# Nanobody mutations against a primase C-terminal 2 domain-containing protein

Target, primase C-terminal 2 domain-containing protein: MANTLIDCRFDALRGLGYTGTVNDMLYAYWLAQGGTGGTLNDRWFSALGVLGQTENTLSDRWFEYLGSLGYVGRVNDRELEYWCGILNATPWNDGEGWNDPDPWND

Starting nanobody, numbered sequentially along the chain: EVQLVESGGGLVQTGDSLRLSCAASGSPIVILSYAWFRQAPGKQRELVARVKINGNTEYADFAKVRFTISRDTAKQTVYLQMSSLRPEDTAVYYCAVSSPRRDYWGQGTQVTVSS

Folding the sequences together gives this model.
């Protein structure tokens, strides 16, 4: 089984309840983090600023933000772990999924 | 470094309303969902309500009519409005936040409903 960035990111965003194209979902995701601006990259950049990053480029903010979460390696490796981690998360790790026979589908 | 602080609990009578609040403080984090859980003496902790990053809500069956979860994203605060309280709602209520890589829990606030 392959865990590519494309697979994990799309599926993670769908699991969080977003819809549309991957860009539509990323717009909504970074808006929810406090991002502002008209383009996806503007929203992403500003959202990382809200999250405490001060670097002058989006790439540097993203790299450092992912590092602050404990991910290591190159930015693509970190981003893969970020989205796959969100996709595969069991919130609050209670193991029972609220004792629901249907898994949490977000 | 992130702390969740619940407030608004207390002793009330059957039929009363209460509003619980939970504020996240410390370093800014991505919040994927907020939740309220409760645990009565001798019982397992159970979900009361959840609100996801996209705004969608989910409620336990006992809460669907009487409780409302809401949030203020600018203040990183989640609320639980509880109405028509009953003695069986007596429990410690916990705020929880889901974030990438980890979850955060508050210390809990006691709600006691007398007959």
């Amino acid at each position: 089984m392959a865990n590519t960035l494309i697979d994990c990111r799309f599926d993670a965003l769908r699991g969080l309840g977003y819809t549309g194209t991957v860009n539509d979902m990323l717009y909504a995701y970074w808006l929810a983090q406090g991002g502002t601006g008209g383009t996806l990259n503007d929203r992403w950049f500003s959202a990382l600023g809200v999250l405490g990053q001060t670097e002058n480029t989006l790439s540097d903010r993203w790299f450092e933000y992912l590092g602050s979460l404990g991910y290591v390696g190159r930015v693509n490796d970190r981003e893969l772990e970020y989205w796959c981690g969100i996709l595969n998360a069991t919130p609050w790790n209670d193991g029972e999924g609220w004792n629901d026979p249907d898994p949490w589908n977000d | 470094e992130v702390q969740l602080v619940e407030s608004g609990g207390g002793l009330v009578q059957t039929g009363d309303s209460l509003r619980l609040s939970c504020a996240a403080s410390g370093s800014p984090i991505v919040i994927l969902s907020y939740a309220w859980f409760r645990q009565a003496p001798g019982k397992q902790r159970e979900l009361v309500a959840r609100v996801k990053i996209n705004g969608n809500t989910e409620y336990a069956d006992f809460a669907k009519v009487r409780f409302t979860i809401s949030r203020d994203t600018a203040k990183q605060t989640v609320y639980l409005q509880m109405s028509s309280l009953r003695p069986e709602d007596t429990a410690v209520y916990y705020c929880a936040v889901s974030s990438p890589r980890r979850d955060y829990w508050g210390q809990g606030t006691q709600v006691t409903v007398s007959s």

All structures and effects on binding here were computed predictions, not measurements.

## CDR1 and CDR3 near the target's tryptophan-rich tail

Introducing Ser33→Tyr + Val97→Tyr into the binder raised its predicted affinity. Both original residues only grazed target Trp92. In a shifted pose, the CDR1 Tyr33 rested on target Pro91 and Trp92, while Tyr97 in CDR3 made no lasting contact. Ring packing by Tyr33 was the likelier source of the gain, though neither mutation was tried alone. This variant became the reference.

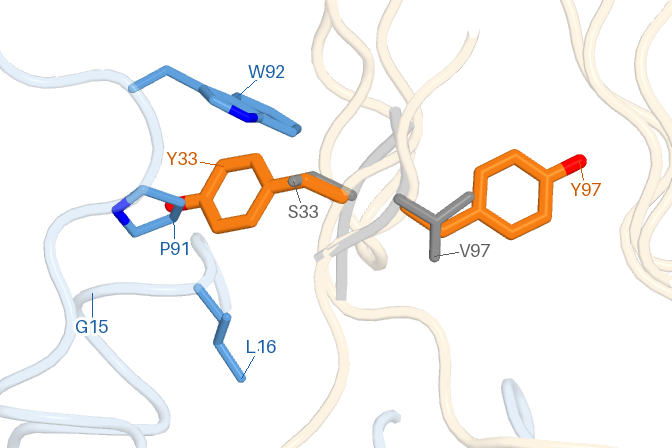
Ser33→Tyr + Val97→Tyr near target Pro91 and Trp92, with old side chains gray, new ones orange and target residues blue. The close-ups each come from a single predicted structure, whose polar contacts are dashed; some don't hold up in repeat predictions, and the text doesn't count them.

With Tyr33→Asp + Pro100→Leu swapped in, the binder ended up much weaker in prediction. No reliable pose emerged. The mutations removed the ring lying on target Pro91 and Trp92 and the rigid CDR3 proline against target Tyr82 and Ile86, and either loss could have mattered. The reference was kept, as it was after every weaker variant.

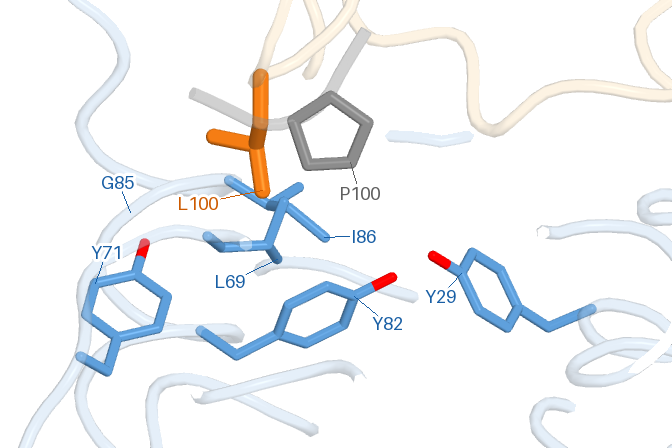
Pro100→Leu near target Tyr82 and Ile86.

The complex bearing Arg101→His + Asp103→Asn was predicted to be looser than the reference. In CDR3, Arg101 had hydrogen-bonded to the backbone of target Leu69 and Gly70 and lain against Tyr71. The shorter histidine gave up those bonds, contacting target Leu69 and Trp104 instead. Asn103 reached target Trp92, where aspartate had no stable contact, but this evidently did not compensate.

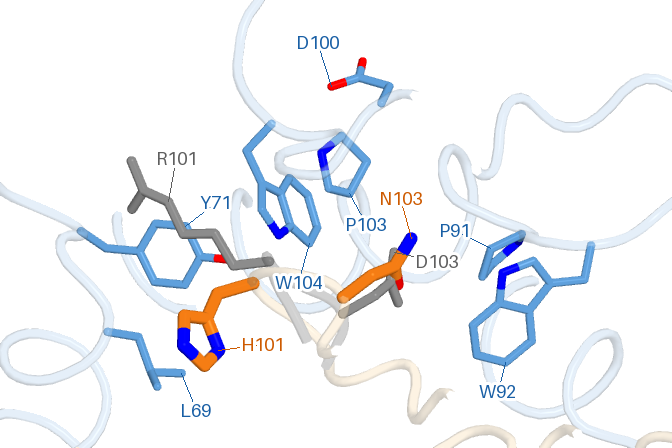
Arg101→His + Asp103→Asn near target Leu69, Tyr71, Trp92 and Trp104.

## The loops around target Leu69 and Tyr71

Predicted engagement of the target waned with Ile29→Lys + Arg101→Lys. Lys101 kept the bond to target Gly70 and the contact with Tyr71, but not the bond to Leu69. In CDR1, Ile29 had only brushed target Leu51, whereas Lys29 lay on Leu69. Placing a charge beside that leucine may have cost something.

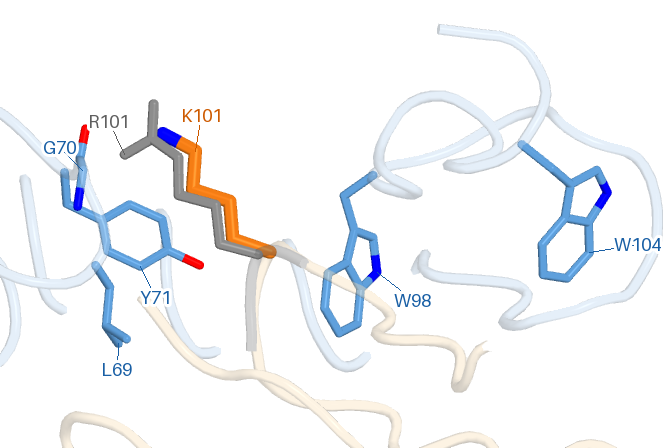
Arg101→Lys near target Leu69, Gly70 and Tyr71.

Introducing Lys52→Thr + Arg101→Gly lowered the predicted affinity. Lys52 in CDR2 had hydrogen-bonded to the backbone of target Gly15, while the short threonine merely skimmed Leu16. Gly101 lost arginine's bonds and hardly met target Tyr71. With anchors removed from both loops at once, the cost could not be assigned to either.

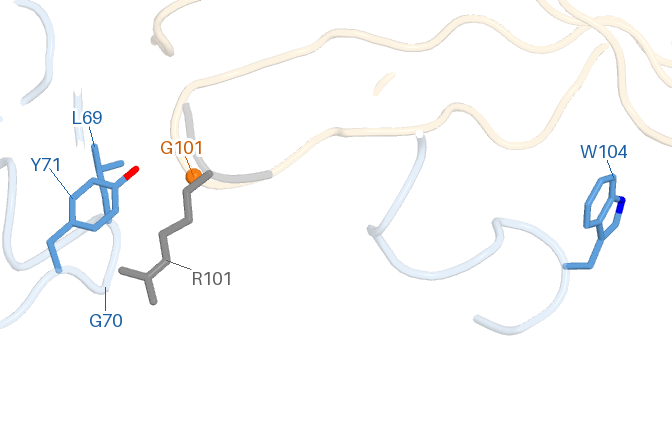
Arg101→Gly near target Leu69, Gly70 and Tyr71.

Swapping in Ile29→Val + Arg102→Tyr gave a weaker predicted binder. Val29 remained as marginal to target Leu51 as isoleucine had been, and Tyr102 just grazed target Leu69, replacing a CDR3 arginine with no stable partner. The pose moved and binder Ser98 left target Pro91, but the mutated residues' own contacts did not explain the decline.

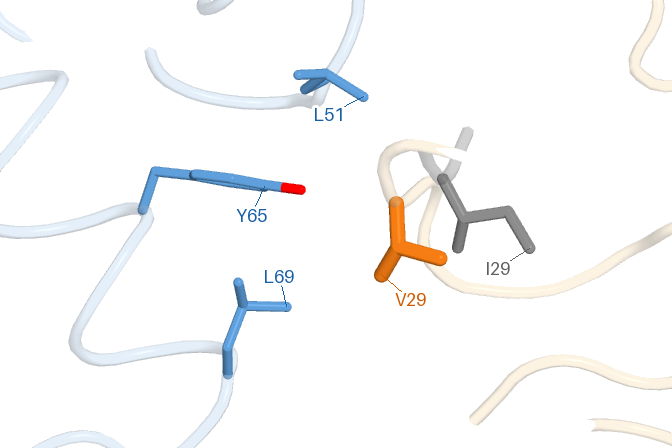
Ile29→Val near target Leu51, Tyr65 and Leu69.

## CDR2 and its neighboring loops

The complex with Leu32→Met + Arg50→Tyr was likely looser than the reference. Met32 in CDR1 preserved leucine's contacts with target Leu16 and Ile86. Tyr50 in CDR2 settled on target Pro91, which arginine had scarcely reached. However, binder Ile53 lost target Tyr29 and binder Ser98 lost Pro91, suggesting a poorer fit nearby.

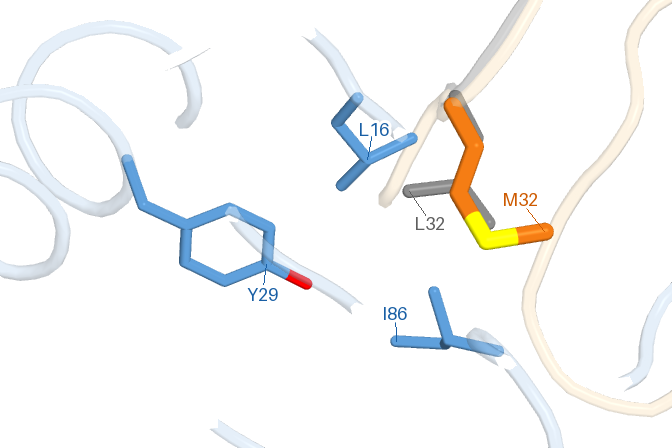
Leu32→Met near target Leu16, Tyr29 and Ile86.

Modelled engagement weakened in the Pro28→Ser + Ile53→Leu variant. Ser28 in CDR1 still met target Val50 and Leu51, although serine offers less nonpolar surface than proline. Ile53 in CDR2 had nestled among target Leu16, Tyr18, Tyr29 and Ala32. Leucine, branched one carbon farther out, missed Leu16, hinting that shape mattered in this pocket.

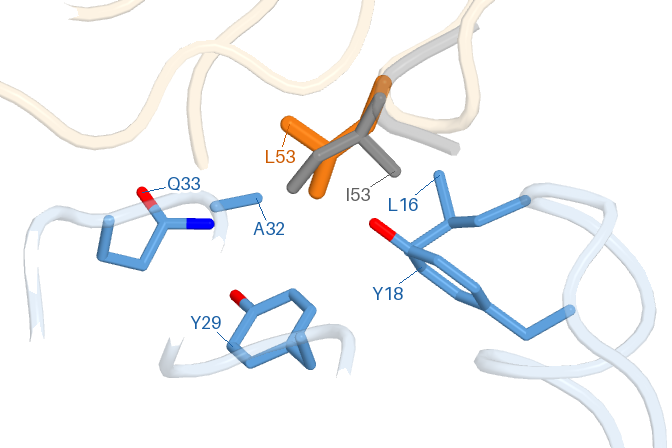
Ile53→Leu among target Leu16, Tyr18, Tyr29 and Ala32.

Introducing Pro100→Ser + Arg101→Tyr reduced the computed affinity. Ser100 stayed against target Tyr82 and Ile86, while Tyr101 traded arginine's backbone bonds and Tyr71 contact for packing on target Leu69. The pose shifted, and binder Ile53 lost target Ala32. New hydrogen bonds elsewhere did not rescue it, perhaps because CDR3 was floppier without proline.

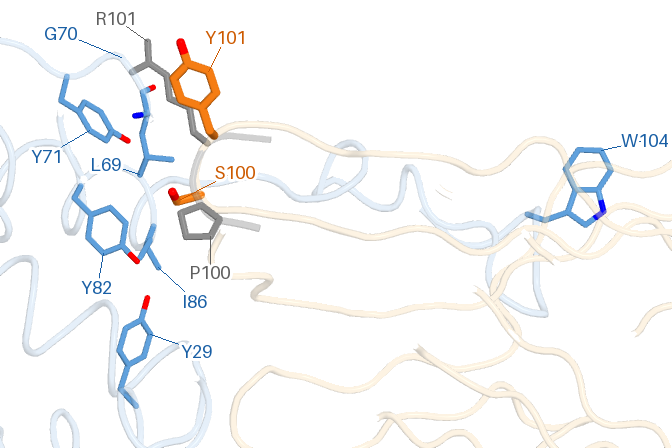
Pro100→Ser + Arg101→Tyr near target Leu69, Tyr71, Tyr82 and Ile86.

With Ile31→Gln + Asp103→Lys, the binder ended up far weaker in prediction. Gln31 in CDR1, like isoleucine, only brushed target Gln33. Unlike aspartate, Lys103 hydrogen-bonded to target Thr90 and leaned on Trp92, in an altered pose. These added contacts did not account for the large drop.

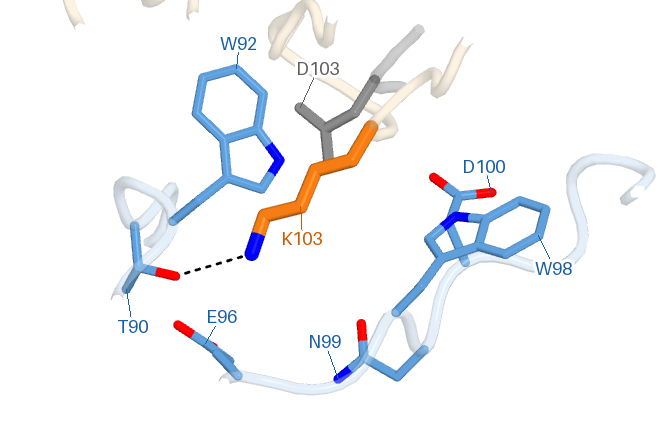
Asp103→Lys near target Thr90, Trp92, Glu96 and Asp100.

The complex bearing Lys52→Ile + Ile53→Leu was expected to be looser than the reference. Ile52 packed against target Leu16, but its hydrocarbon side chain could not replace lysine's bond to the Gly15 backbone. Leu53 again missed target Leu16. Both losses echoed earlier variants, supporting a role for the original CDR2 pair.

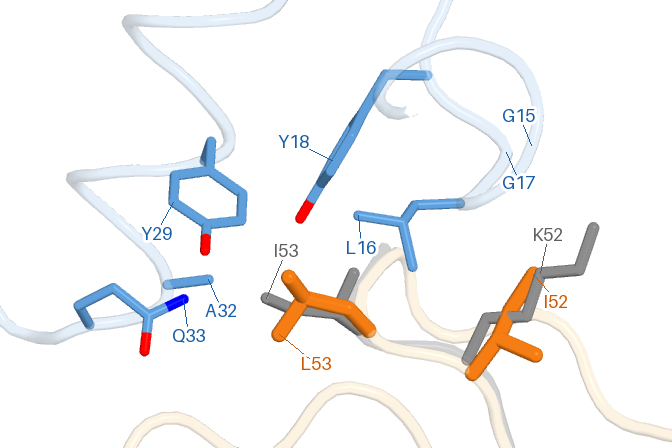
Lys52→Ile + Ile53→Leu near target Gly15, Leu16, Tyr18 and Tyr29.

Predicted engagement fell sharply with Pro28→Glu + Asp103→Arg. No dependable pose remained to inspect. Glutamate put a charge where proline had met the nonpolar target Val50 and Leu51. A positive residue at binder position 103 also accompanied a large loss once more, despite the acidic target tail nearby.

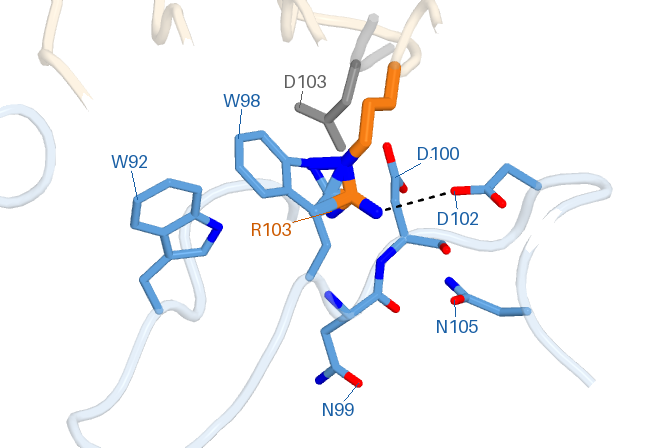
Asp103→Arg near target Trp92, Trp98, Asp100 and Asp102.

Introducing Arg50→Val + Ile53→Phe greatly lowered the predicted affinity. The complex could not be modelled with confidence. Arg50 had made only glancing contact with target Pro91 and Trp92, so a poor fit of phenylalanine in isoleucine's pocket was a plausible, though unproven, cause.

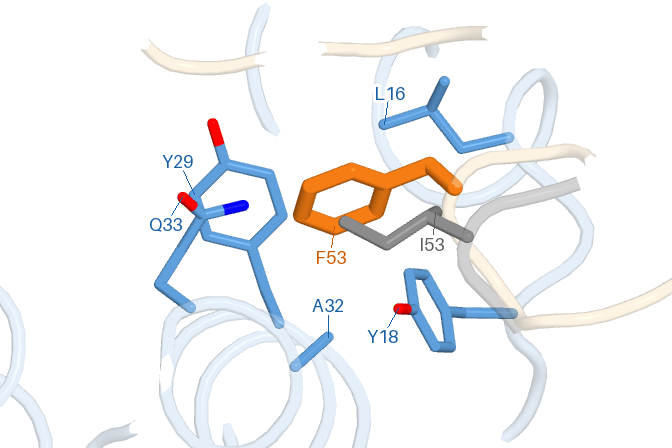
Ile53→Phe among target Leu16, Tyr18, Tyr29 and Ala32.

Swapping in Tyr34→Glu + Ile53→Trp left a weaker predicted binder. Trp53 hydrogen-bonded to target Tyr18 and touched Ala32 and Gln33, but gave up Leu16 and Tyr29, as though too bulky to sit like isoleucine. Binder Asn54 also lost target Tyr18. Glu34 in CDR1 only skimmed target Trp92, replacing a tyrosine without stable target contacts.

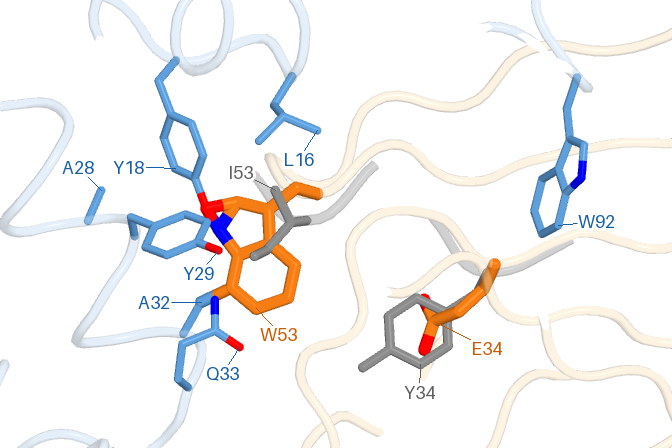
Tyr34→Glu + Ile53→Trp near target Tyr18, Ala32, Gln33 and Trp92.

## CDR1 beside target Gln33 and Leu51

The complex bearing Pro28→Val + Val30→Thr was likely tighter than the reference. Val28 retained proline's nonpolar contacts with target Val50 and Leu51. Val30 had lain against target Gln33 and Leu51, whereas threonine, similar in shape but carrying a hydroxyl, hydrogen-bonded to Gln33 and Tyr65. Binder Leu32, Tyr33 and Ile53 also gained packing. Satisfying those polar target groups probably helped, although the mutations were not separated. This variant became the reference.

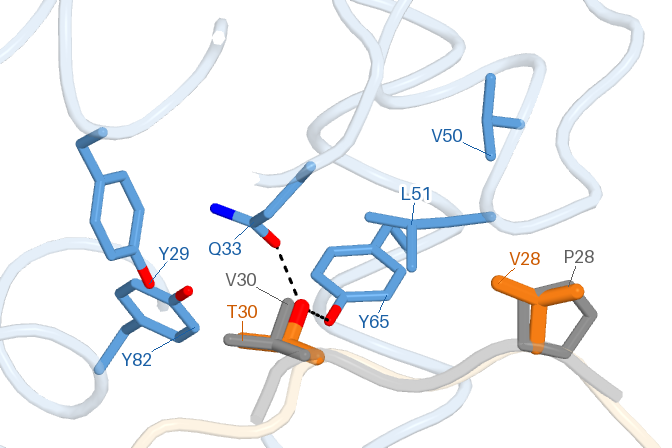
Pro28→Val + Val30→Thr near target Gln33, Val50, Leu51 and Tyr65.

Computed engagement dropped steeply with Val28→Leu + Arg101→Met. Leu28 still met target Val50 and Leu51, and Met101 lay on target Gly70 and Tyr71 without arginine's hydrogen bond. Binder Leu32, Lys52 and Ile53 lost contact with target Tyr29, Leu16 and Ala32, respectively. That wider loosening may have contributed, but the local changes seemed too modest for such a fall.

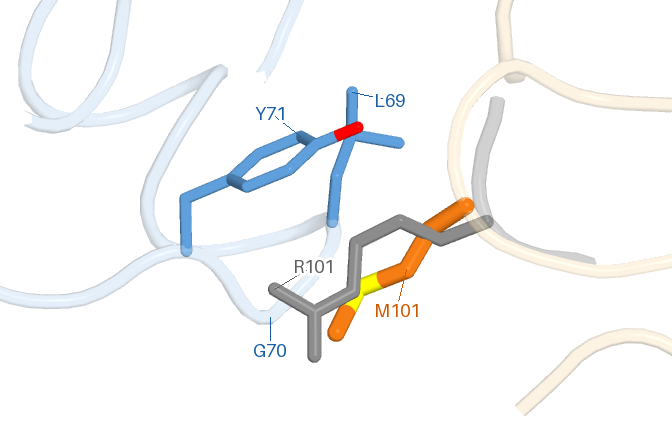
Arg101→Met near target Leu69, Gly70 and Tyr71.

## The target's tryptophans and the Leu16–Ile86 patch

Introducing Arg50→Phe + Arg101→Gly raised the predicted affinity. Where Arg50 had only brushed target Pro91 and Trp92, phenylalanine packed against Trp92 and Trp98, a natural pairing of aromatic rings. The pose shifted, and Gly101 hydrogen-bonded through its backbone to target Tyr71, replacing arginine's bond to Gly70. Gly101 had earlier appeared in a weaker variant, so Phe50 was the likelier driver, though the backgrounds differed. This variant became the reference.

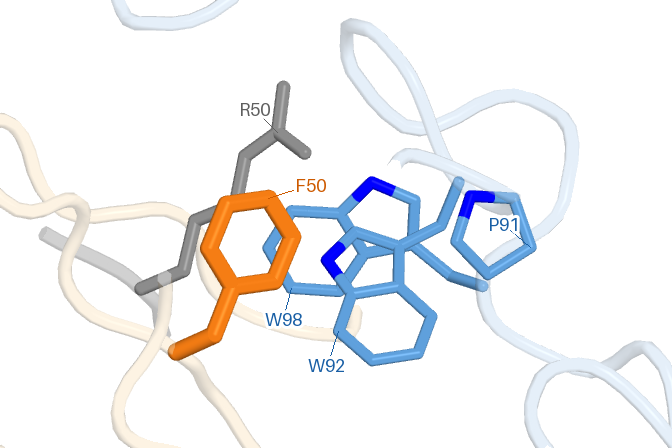
Arg50→Phe near target Pro91, Trp92 and Trp98.

With Leu32→Ile + Ser98→Lys swapped in, the binder was predicted to be weaker. Ile32 kept target Ile86 but lost Leu16, no longer bridging them. In CDR3, the small Ser98 had sat against target Trp104, while the long lysine contacted Ala89 and Trp98 instead. Either disruption of the packing could have been responsible.

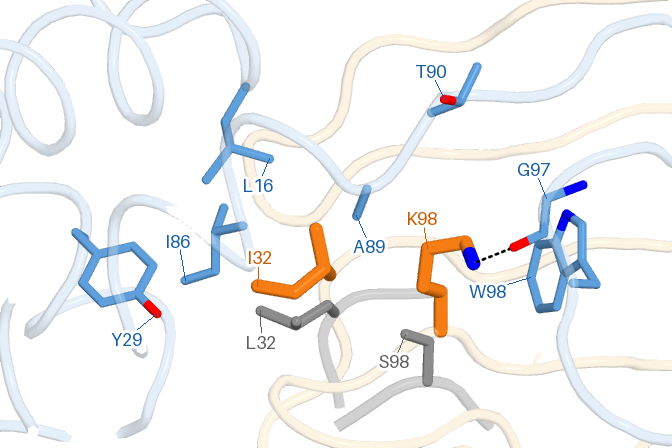
Leu32→Ile + Ser98→Lys near target Leu16, Ile86, Ala89 and Trp98.

The complex bearing Ile29→Leu + Leu32→Trp was likely looser than the reference. Leu29, like isoleucine, stayed peripheral to target Leu51. Trp32 kept target Leu16 and Ile86, added Tyr82, Gly85 and Ala89, and hydrogen-bonded to Tyr29. Yet the pose moved and binder Pro100 lost target Ile86, suggesting that the large ring gained its contacts by displacing a neighbor.

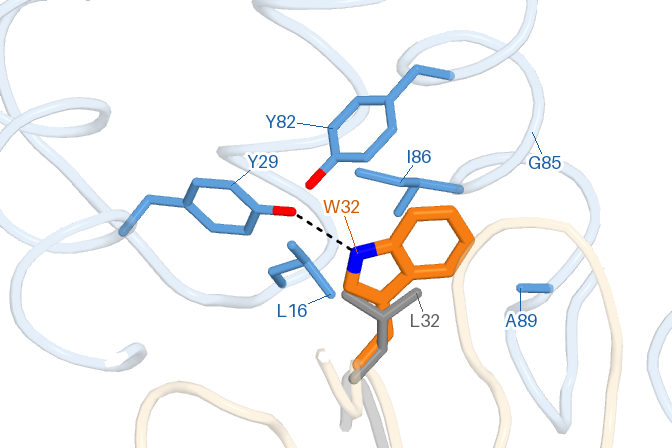
Leu32→Trp among target Leu16, Tyr29, Tyr82, Ile86 and Ala89.

## The whole interface

The best design carried Pro28→Val + Val30→Thr + Ser33→Tyr + Arg50→Phe + Val97→Tyr + Arg101→Gly. Its interface was modelled with confidence, and it was predicted to bind far better than the starting nanobody.

Final sequence: EVQLVESGGGLVQTGDSLRLSCAASGSVITILYYAWFRQAPGKQRELVAFVKINGNTEYADFAKVRFTISRDTAKQTVYLQMSSLRPEDTAVYYCAYSSPGRDYWGQGTQVTVSS

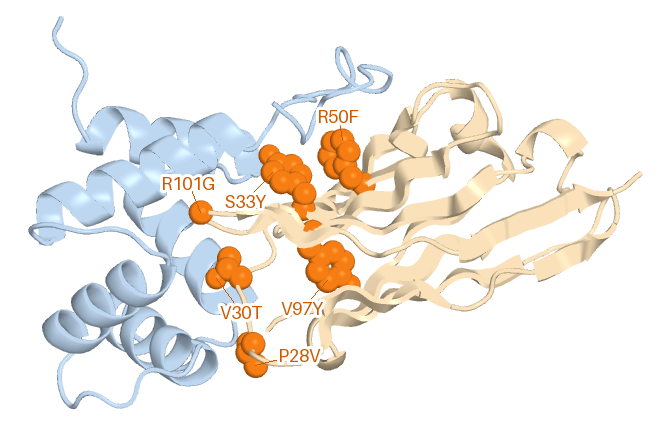
The final complex, with the target pale blue, the binder pale orange and side chains differing from the start as orange spheres.

The predictions favored aromatic and nonpolar cover for the target's tryptophan-rich tail. Binder Phe50 and framework Leu47 met target Trp92 and Trp98, while framework Phe37 and Trp105, with a small Ser98, met target Trp104. Binder Tyr33 ended up against target Leu16 and Thr90.

On the target's helices, the predictions favored moderate size and exact shape: binder Leu32 across target Leu16 and Ile86, binder Ile53 among target Leu16, Tyr18, Tyr29 and Ala32, and binder Pro100 against target Tyr82 and Ile86. The favored polar anchors were binder Thr30 to target Gln33 and Tyr65, and binder Lys52 and Asn54 to the backbone of target Gly15 and Gly17. Binder position 101 could be glycine, at least alongside Phe50.

Because every variant paired its mutations, the cautions remained inferences. The predictions disfavored replacing binder Leu32, Lys52, Ile53 or Pro100, and placing a charge at binder position 28 or 33 or a positive residue at 103. Bulkier side chains that added contacts while disturbing their neighbors were not favored.